# Tuning a minibinder against a Campylobacter coli WG repeat-containing protein

Target, a WG repeat-containing protein sequence from Campylobacter coli: MLNGKIGFIDKSGKIIAKPEFDDIWGFSEGLAAVKLNGKWGFIDKSGKFAIEPKFDSGEYFSEGLAAVELNGKWGFIDKSGKFIAKPEFDDIWGFSEGLAAVKLNGKWGFIDKSGKIIAKPEFDDVEDFSEGLAKVELNGKWGFIDKSGKIIA

Starting minibinder: MSLIEELLEETLELMEKEEWEKAAEVNSELKKEVLRTYGSPDADPYSPESLKEMMSREEAAKLFEIVMKLQLEVNRMLRKEAAKKKAKKKKNQ

Predicted starting complex, target first:
Amino acid sequence: MLNGKIGFIDKSGKIIAKPEFDDIWGFSEGLAAVKLNGKWGFIDKSGKFAIEPKFDSGEYFSEGLAAVELNGKWGFIDKSGKFIAKPEFDDIWGFSEGLAAVKLNGKWGFIDKSGKIIAKPEFDDVEDFSEGLAKVELNGKWGFIDKSGKIIA
Amino acid sequence: MSLIEELLEETLELMEKEEWEKAAEVNSELKKEVLRTYGSPDADPYSPESLKEMMSREEAAKLFEIVMKLQLEVNRMLRKEAAKKKAKKKKNQ
Repeated sequence: MLNGKIGFIDKSGKIIAKPEFDDIWGFSEGLAAVKLNGKWGFIDKSGKFAIEPKFDSGEYFSEGLAAVELNGKWGFIDKSGKFIAKPEFDDIWGFSEGLAAVKLNGKWGFIDKSGKIIAKPEFDDVEDFSEGLAKVELNGKWGFIDKSGKIIA
Repeated sequence: MSLIEELLEETLELMEKEEWEKAAEVNSELKKEVLRTYGSPDADPYSPESLKEMMSREEAAKLFEIVMKLQLEVNRMLRKEAAKKKAKKKKNQ
């Protein structure tokens, strides 16, 4: 790290990426999220951009997808930079057990890894899926939802 | 106690107290120090001084994975807290 900038070298001391980045997530699933001139992109292990810097926020790849923010809205991309979920959500949480929490108009719902809505954004709050269930809150009361989107008392 | 251990302990304490802004700042410093000292799982950071006393690659990767998970949790909680403050302000208007 030099002048608050971050770079990468390999084990032989060869510079993979010069210290140009404002922030990083490091490598995950073969790509590293890096911030350059205020925008997030992703580099491969050779230091080349696989996804050019363009996002206001970016998170590391997990389960083949990465959360990104563009113009105040969150979405998901695959490793080629293709949107699986377009940046239209107010907030998102990462994938857990193949589903991700998404927030739209102040309410939480769930999508799958293809971007299909599994539970419409109707809940005031949610938790990540664990053991096939997720806690959901509506009107101050907590319940459970399954991975098909059915409310389980 | 090493600087990394101090920063990790402080990050966890701040998260327990739900001081998410401060936790984000300290975890950011923790991430930088880990990268300086041990490198990322697939590539070493730009710091020759840290290479003399590196733990095993496997141990360094586990530490960095922990730091990334903490950063993700802190980032999520910061957004959730900001949204709650914004919604509360709207109701009071």

All structures and outcomes here are computed by a prediction model rather than measured, so real binding may differ.

## The contact faces of helices 2 and 4

Step 1, K32→R/R79→L, ranks worse than the starting design. Binder K32 originally rests against target M1. Binder R79 forms salt bridges with target E59 and D91, lies against W74 and hydrogen bonds to the backbone of I92. Leucine cannot make those polar links, a plausible cost, but the variant has no reliably modelled placement to confirm it.

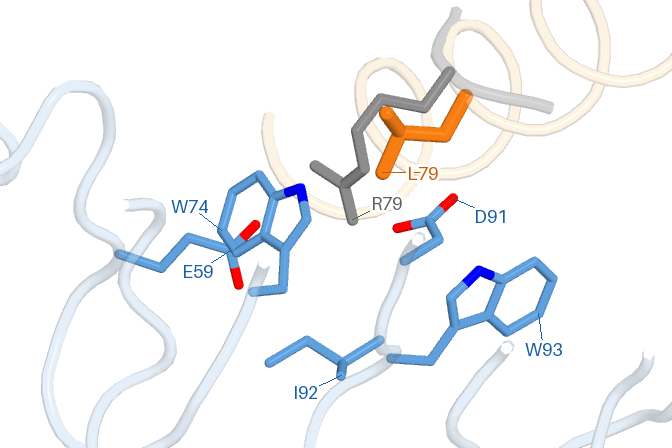
R79→L overlaid on the earlier pose, with the old side chain gray, the new one orange, and target E59, W74, D91, I92 and W93 blue. These views use one predicted model apiece and draw its polar contacts as dashes; the text goes by what most predictions agree on, which may be fewer bonds.

Step 2, F64→N/M68→Q, leaves the ranking about unchanged, and the starting design is kept. Binder N64 gives up phenylalanine's contact with target G26. Q68 still sits against target W25 and Y60, and its amide adds a hydrogen bond to the G26 backbone. The binder shifts, and gains and losses may cancel.

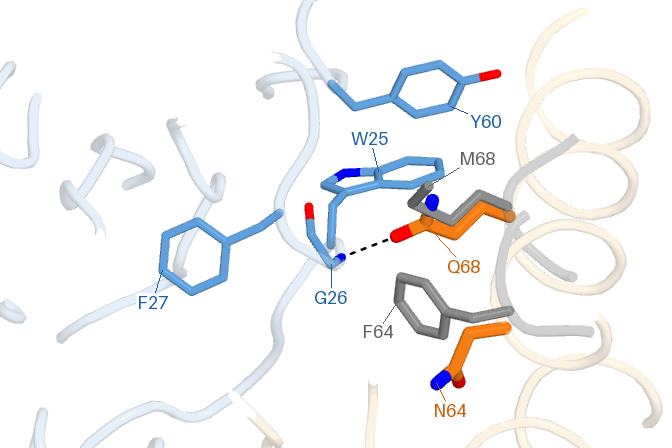
F64→N/M68→Q beside target W25, G26, F27 and Y60.

## The loop and the start of helix 3

With step 3, D42→N/Y46→L/P48→V, predicted affinity increases greatly. None of the three old residues touches the target consistently, and neither does N42. In a shifted pose, binder L46 makes a backbone-to-backbone hydrogen bond with target F21 and leans on I24, while binder V48 meets target F21 and G47.

Unchanged residues join in: binder L51 reaches target I24 and F27, and binder M55 reaches F27 too. Covering this hydrophobic patch probably explains the gain, though no single mutation can take the credit. All three carry forward in the running best.

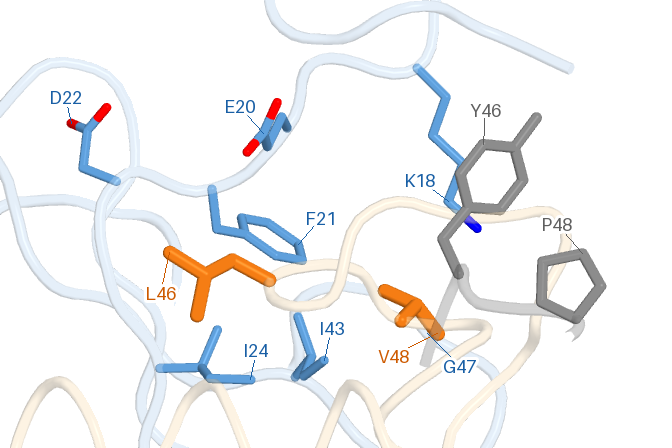
Y46→L/P48→V, with the old binder overlaid on the new pose, near target E20, F21, I24 and G47.

Step 4, V48→D/Q71→M, is predicted to weaken binding sharply. Binder M71 touches target W25 as glutamine does, but D48 loses valine's hold on target F21 and G47. The binder moves, its L46 disengages and its L51 leaves target I24. A carboxylate is costly to bury, which makes D48 the likelier cause.

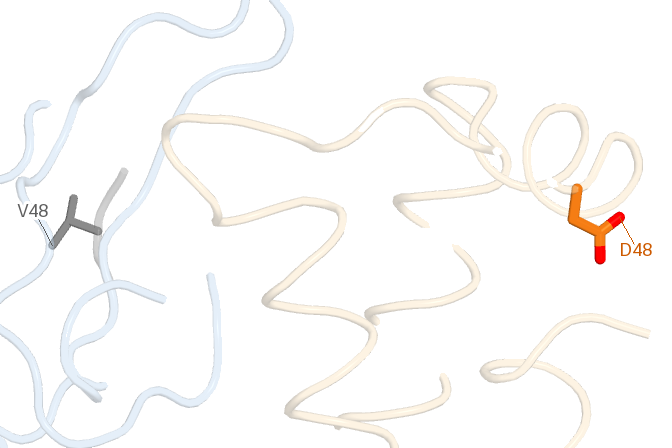
V48→D, with the old binder overlaid on the new pose and no target residue close enough to draw.

Step 5, L46→H/L51→F/K80→Y, is far inferior by the score. Binder H46 keeps the backbone bond to target F21 but loses I24, as does binder L35. F51 still covers target I24 and F27. Y80 trades lysine's salt bridge with target D125 for a hydrogen bond and contact with W93. With a new salt bridge also joining binder E49 to target K18, the contacts do not readily explain so large a drop.

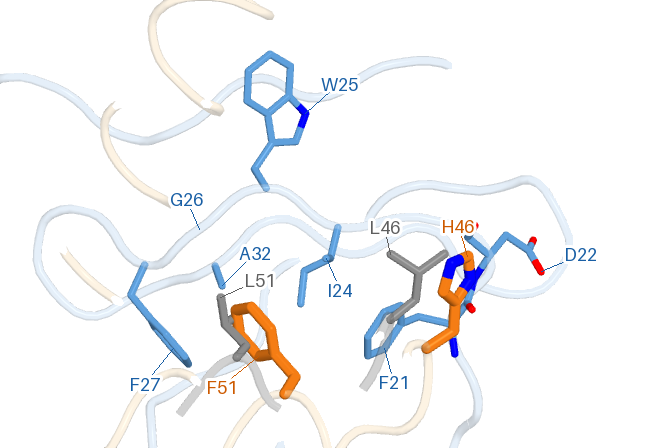
L46→H/L51→F among target F21, I24, W25 and F27.

In step 6, D44→S/L46→I/F64→M, the modelled interaction gets much weaker. Binder S44 finds target D10 and K11, where aspartate has no stable partner, and M64 retains the contact with target G26. However, I46 abandons target F21 and I24 and only grazes G13, and binder V48 detaches. Isoleucine's branching near the backbone, or serine's new attachment, may pull the loop out of place.

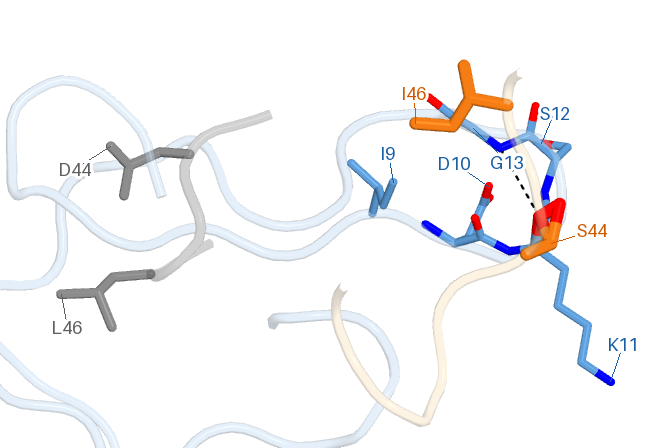
D44→S/L46→I, with the old binder overlaid on the new pose, near target D10, K11 and G13.

Step 7, L46→F/L51→W, ranks far worse than the running best. Both aromatics preserve the leucines' contacts, with F46 adding target D23 and W51 adding target G26 and A32. Binder L35 again loses target I24. The rings may crowd that spot, but the contacts alone do not account for the size of the loss.

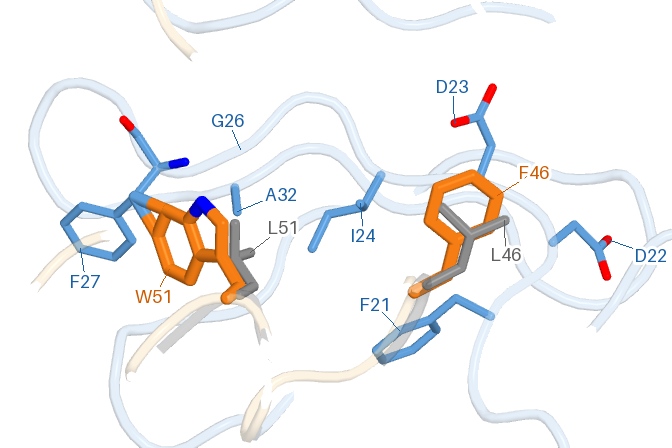
L46→F/L51→W against target F21, D23, I24, G26, F27 and A32.

## Charges along the helices and loop

After step 8, L51→K/R79→E, predicted affinity decreases steeply, and the binder cannot be placed with confidence. Lysine puts a charge where leucine covers the nonpolar target residues I24 and F27. Glutamate reverses the charge that pairs with target E59 and D91. Either mismatch could be responsible.

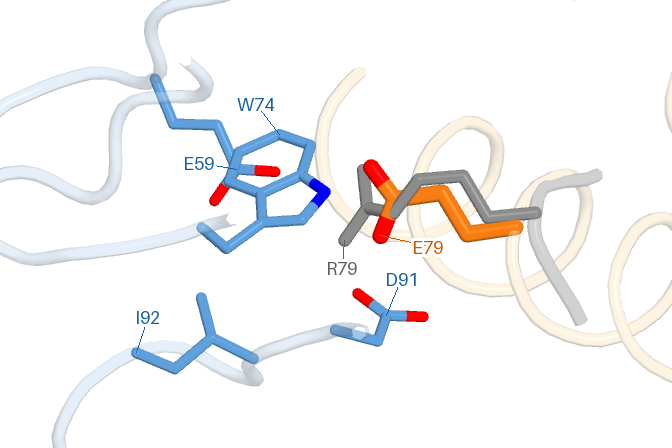
R79→E overlaid on the earlier pose, with target E59, W74, D91 and I92.

Step 9, V34→M/L46→K/I66→Y, is predicted to weaken binding greatly. Binder positions 34 and 66 make no lasting target contact before or after. K46 loses leucine's links to target F21 and I24, and as the pose changes, binder V48 lets go and L51 slips off I24. This suggests a charge suits position 46 poorly, although the other mutations could disturb the binder's fold.

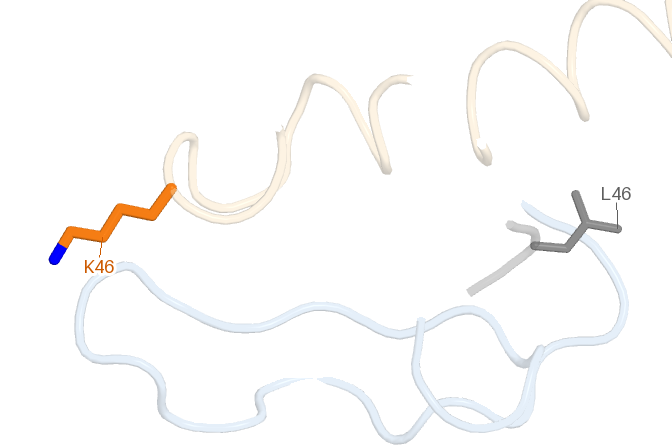
L46→K, with the old binder overlaid on the new pose and no target residue within drawing range.

Step 10, K31→E/D44→K, ranks much worse and yields no dependable pose. In the running best, binder K31 forms a salt bridge with target D23 and a hydrogen bond to the I24 backbone, while binder D44 has no regular partner. Glutamate would face an acid and cannot donate that hydrogen bond, so it is the more obvious suspect.

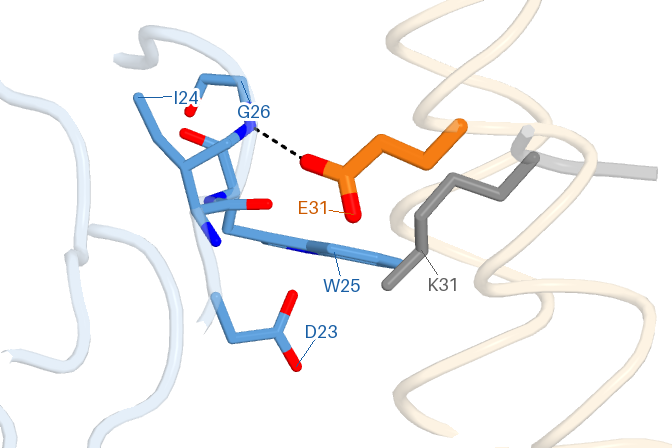
K31→E beside target D23, I24, W25 and G26.

## Helix 3 and its surroundings

With step 11, A43→G/L51→G, the modelled interaction gets far weaker. Binder position 43 stays unengaged, while G51 has no side chain to lay on target I24 and F27. The binder shifts, and its L46 and V48 both lose target F21. Lost hydrophobic contact and glycine's flexibility may each contribute.

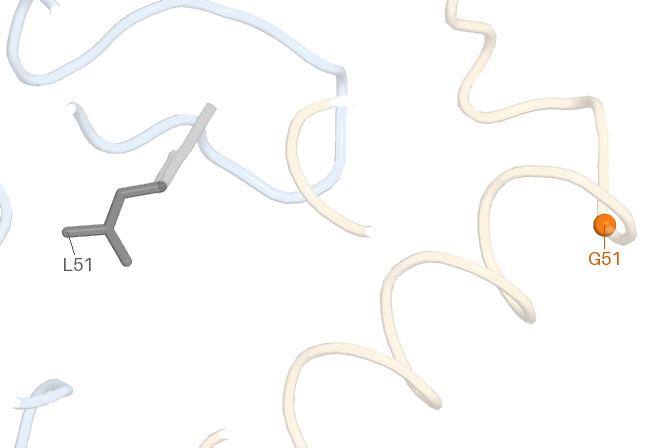
L51→G, with the old binder overlaid on the new pose and no target residue near enough to show.

Step 12, D44→W/M55→Y, is greatly inferior by the score. It places large rings at a loop position with no firm target contact and at the methionine that touches target F27. Their bulk may be hard to accommodate, but the predicted placement is too uncertain to tell.

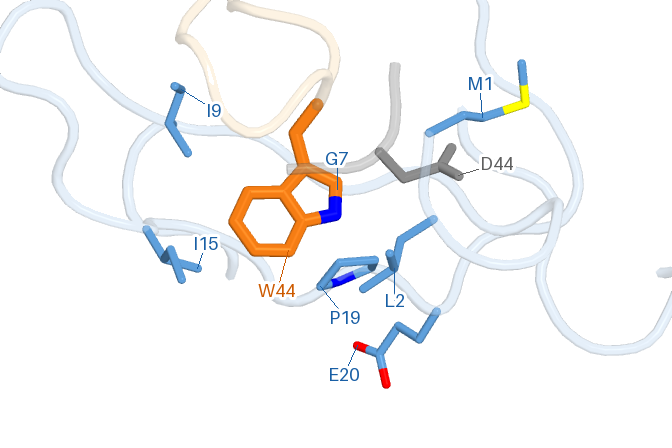
D44→W near target M1, I9, I15, P19 and E20.

Step 13, N42→T/L46→W/M55→V, brings a large decrease in predicted affinity. In an altered pose, binder T42 gains contacts with target I9 and D10. Meanwhile W46 loses target F21 and I24, the shorter V55 no longer reaches target F27, and binder V48 comes away. As in step 6, contacts near target D10 seem a poor exchange for the hydrophobic patch.

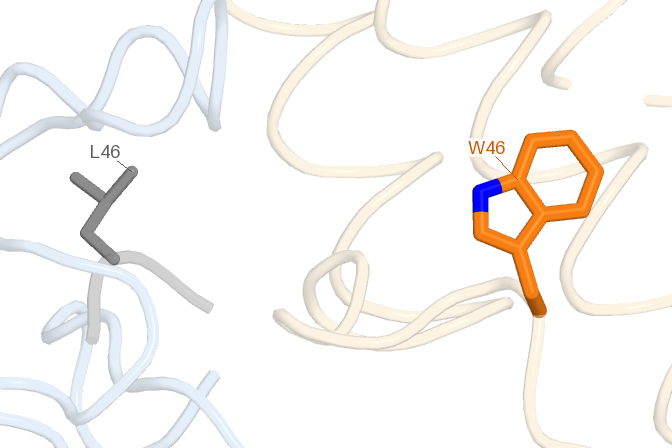
L46→W, with the old binder overlaid on the new pose and no target residue close enough to appear.

Step 14, N42→D/F64→Y, ranks far worse, with no trustworthy pose. Binder N42, which lacks a stable target contact, returns to its starting identity, and the ring lying on target G26 gains a hydroxyl. Burying that hydroxyl could be costly, or asparagine could help shape the loop. The pair cannot separate these ideas.

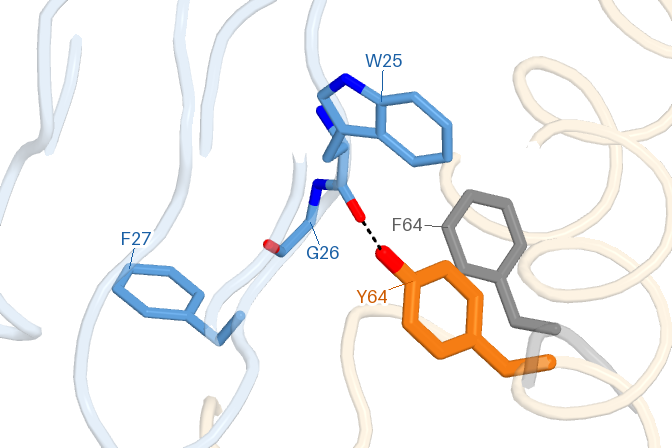
F64→Y beside target W25, G26 and F27.

## Around target F27, K45 and W93

Step 15, L35→F/K52→R, is predicted to weaken binding. Binder K52 only brushes target F27, K45 and S46, whereas R52 hydrogen bonds to the K45 backbone. F35 keeps leucine's contact with target I24, but binder L46 loses its own, perhaps displaced by the larger ring.

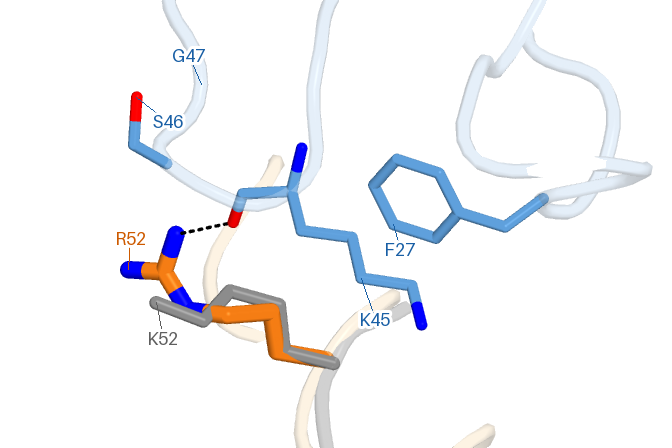
K52→R near target F27, K45, S46 and G47.

In step 16, L51→R/K52→S/R76→L, the modelled interaction gets much weaker, and no pose is convincing. Arginine replaces the leucine covering target I24 and F27, and serine shortens a lightly engaged lysine. Binder R76, which in the running best pairs with target E59 and rests on W93, loses its charge. The changes at 51 and 76 both look chemically unfavorable.

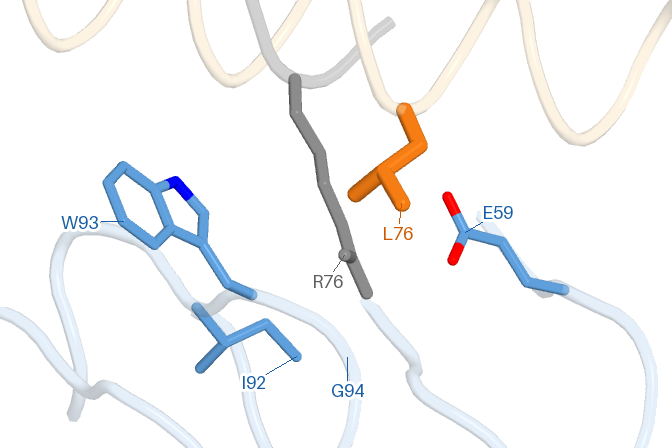
R76→L beside target E59, I92, W93 and G94.

Step 17, M55→E/E58→P, is superior by the score and becomes the running best. Binder E55 still lies against target F27 and adds a hydrogen bond to its backbone, a role well suited to a carboxylate. Binder S47 now meets target E20, and binder K52 bonds to the backbone of target K45. Position 58 has no consistent target contact as either residue, but proline might steady the start of helix 4, so either mutation may contribute.

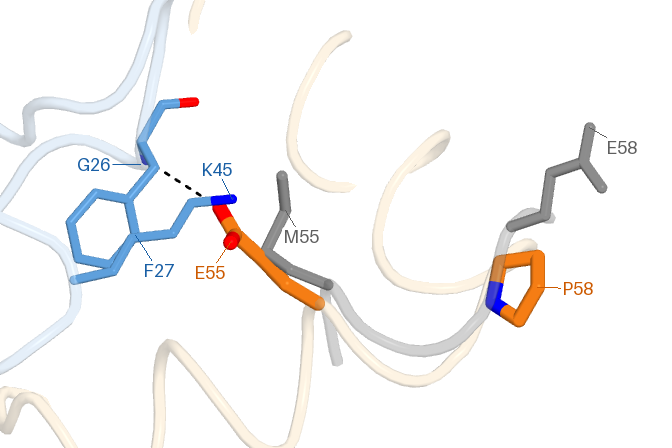
M55→E/E58→P with target G26, F27 and K45.

## What this target wants from a binder

The best design overall carries D42→N/Y46→L/P48→V/M55→E/E58→P. It ranks far better than the start, and its interface is confidently predicted.

Its sequence: MSLIEELLEETLELMEKEEWEKAAEVNSELKKEVLRTYGSPNADPLSVESLKEMESRPEAAKLFEIVMKLQLEVNRMLRKEAAKKKAKKKKNQ

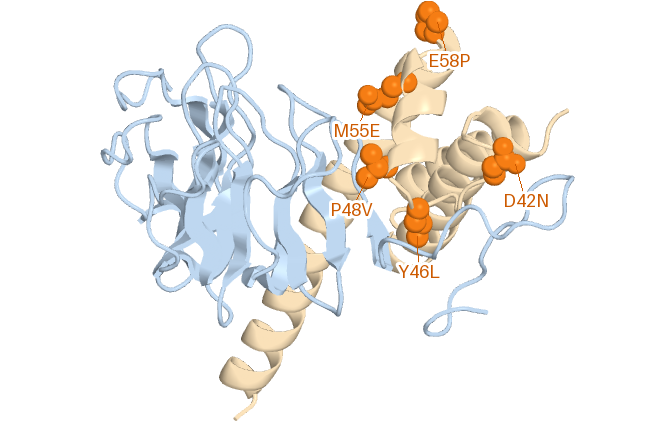
The final complex, with the target pale blue, the binder pale orange and side chains that differ from the start as orange spheres.

The predictions favor moderately sized aliphatic side chains over target F21, I24 and F27: leucine at binder positions 35, 46 and 51, and valine at 48, with the L46 backbone bonded to F21. At the rim, they favor polar groups that reach the target's backbone, as binder K52 and E55 do.

Binder F64, M68, Q71 and L72 cover the surface around target W25, G26 and Y60, where the polar pair N64 and Q68 is tolerated in the starting design. Basic residues answer the target's acids: binder K31 pairs with target D23, R76 with D128 or E59, R79 with E59 and D91, and K80 with D125.

The predictions disfavor removing or reversing those positive charges, putting a charge at binder positions 46, 48 or 51, and swapping the patch's leucines for aromatic rings, even when that adds contacts. Every step changes several residues, so these preferences are inferences from combinations.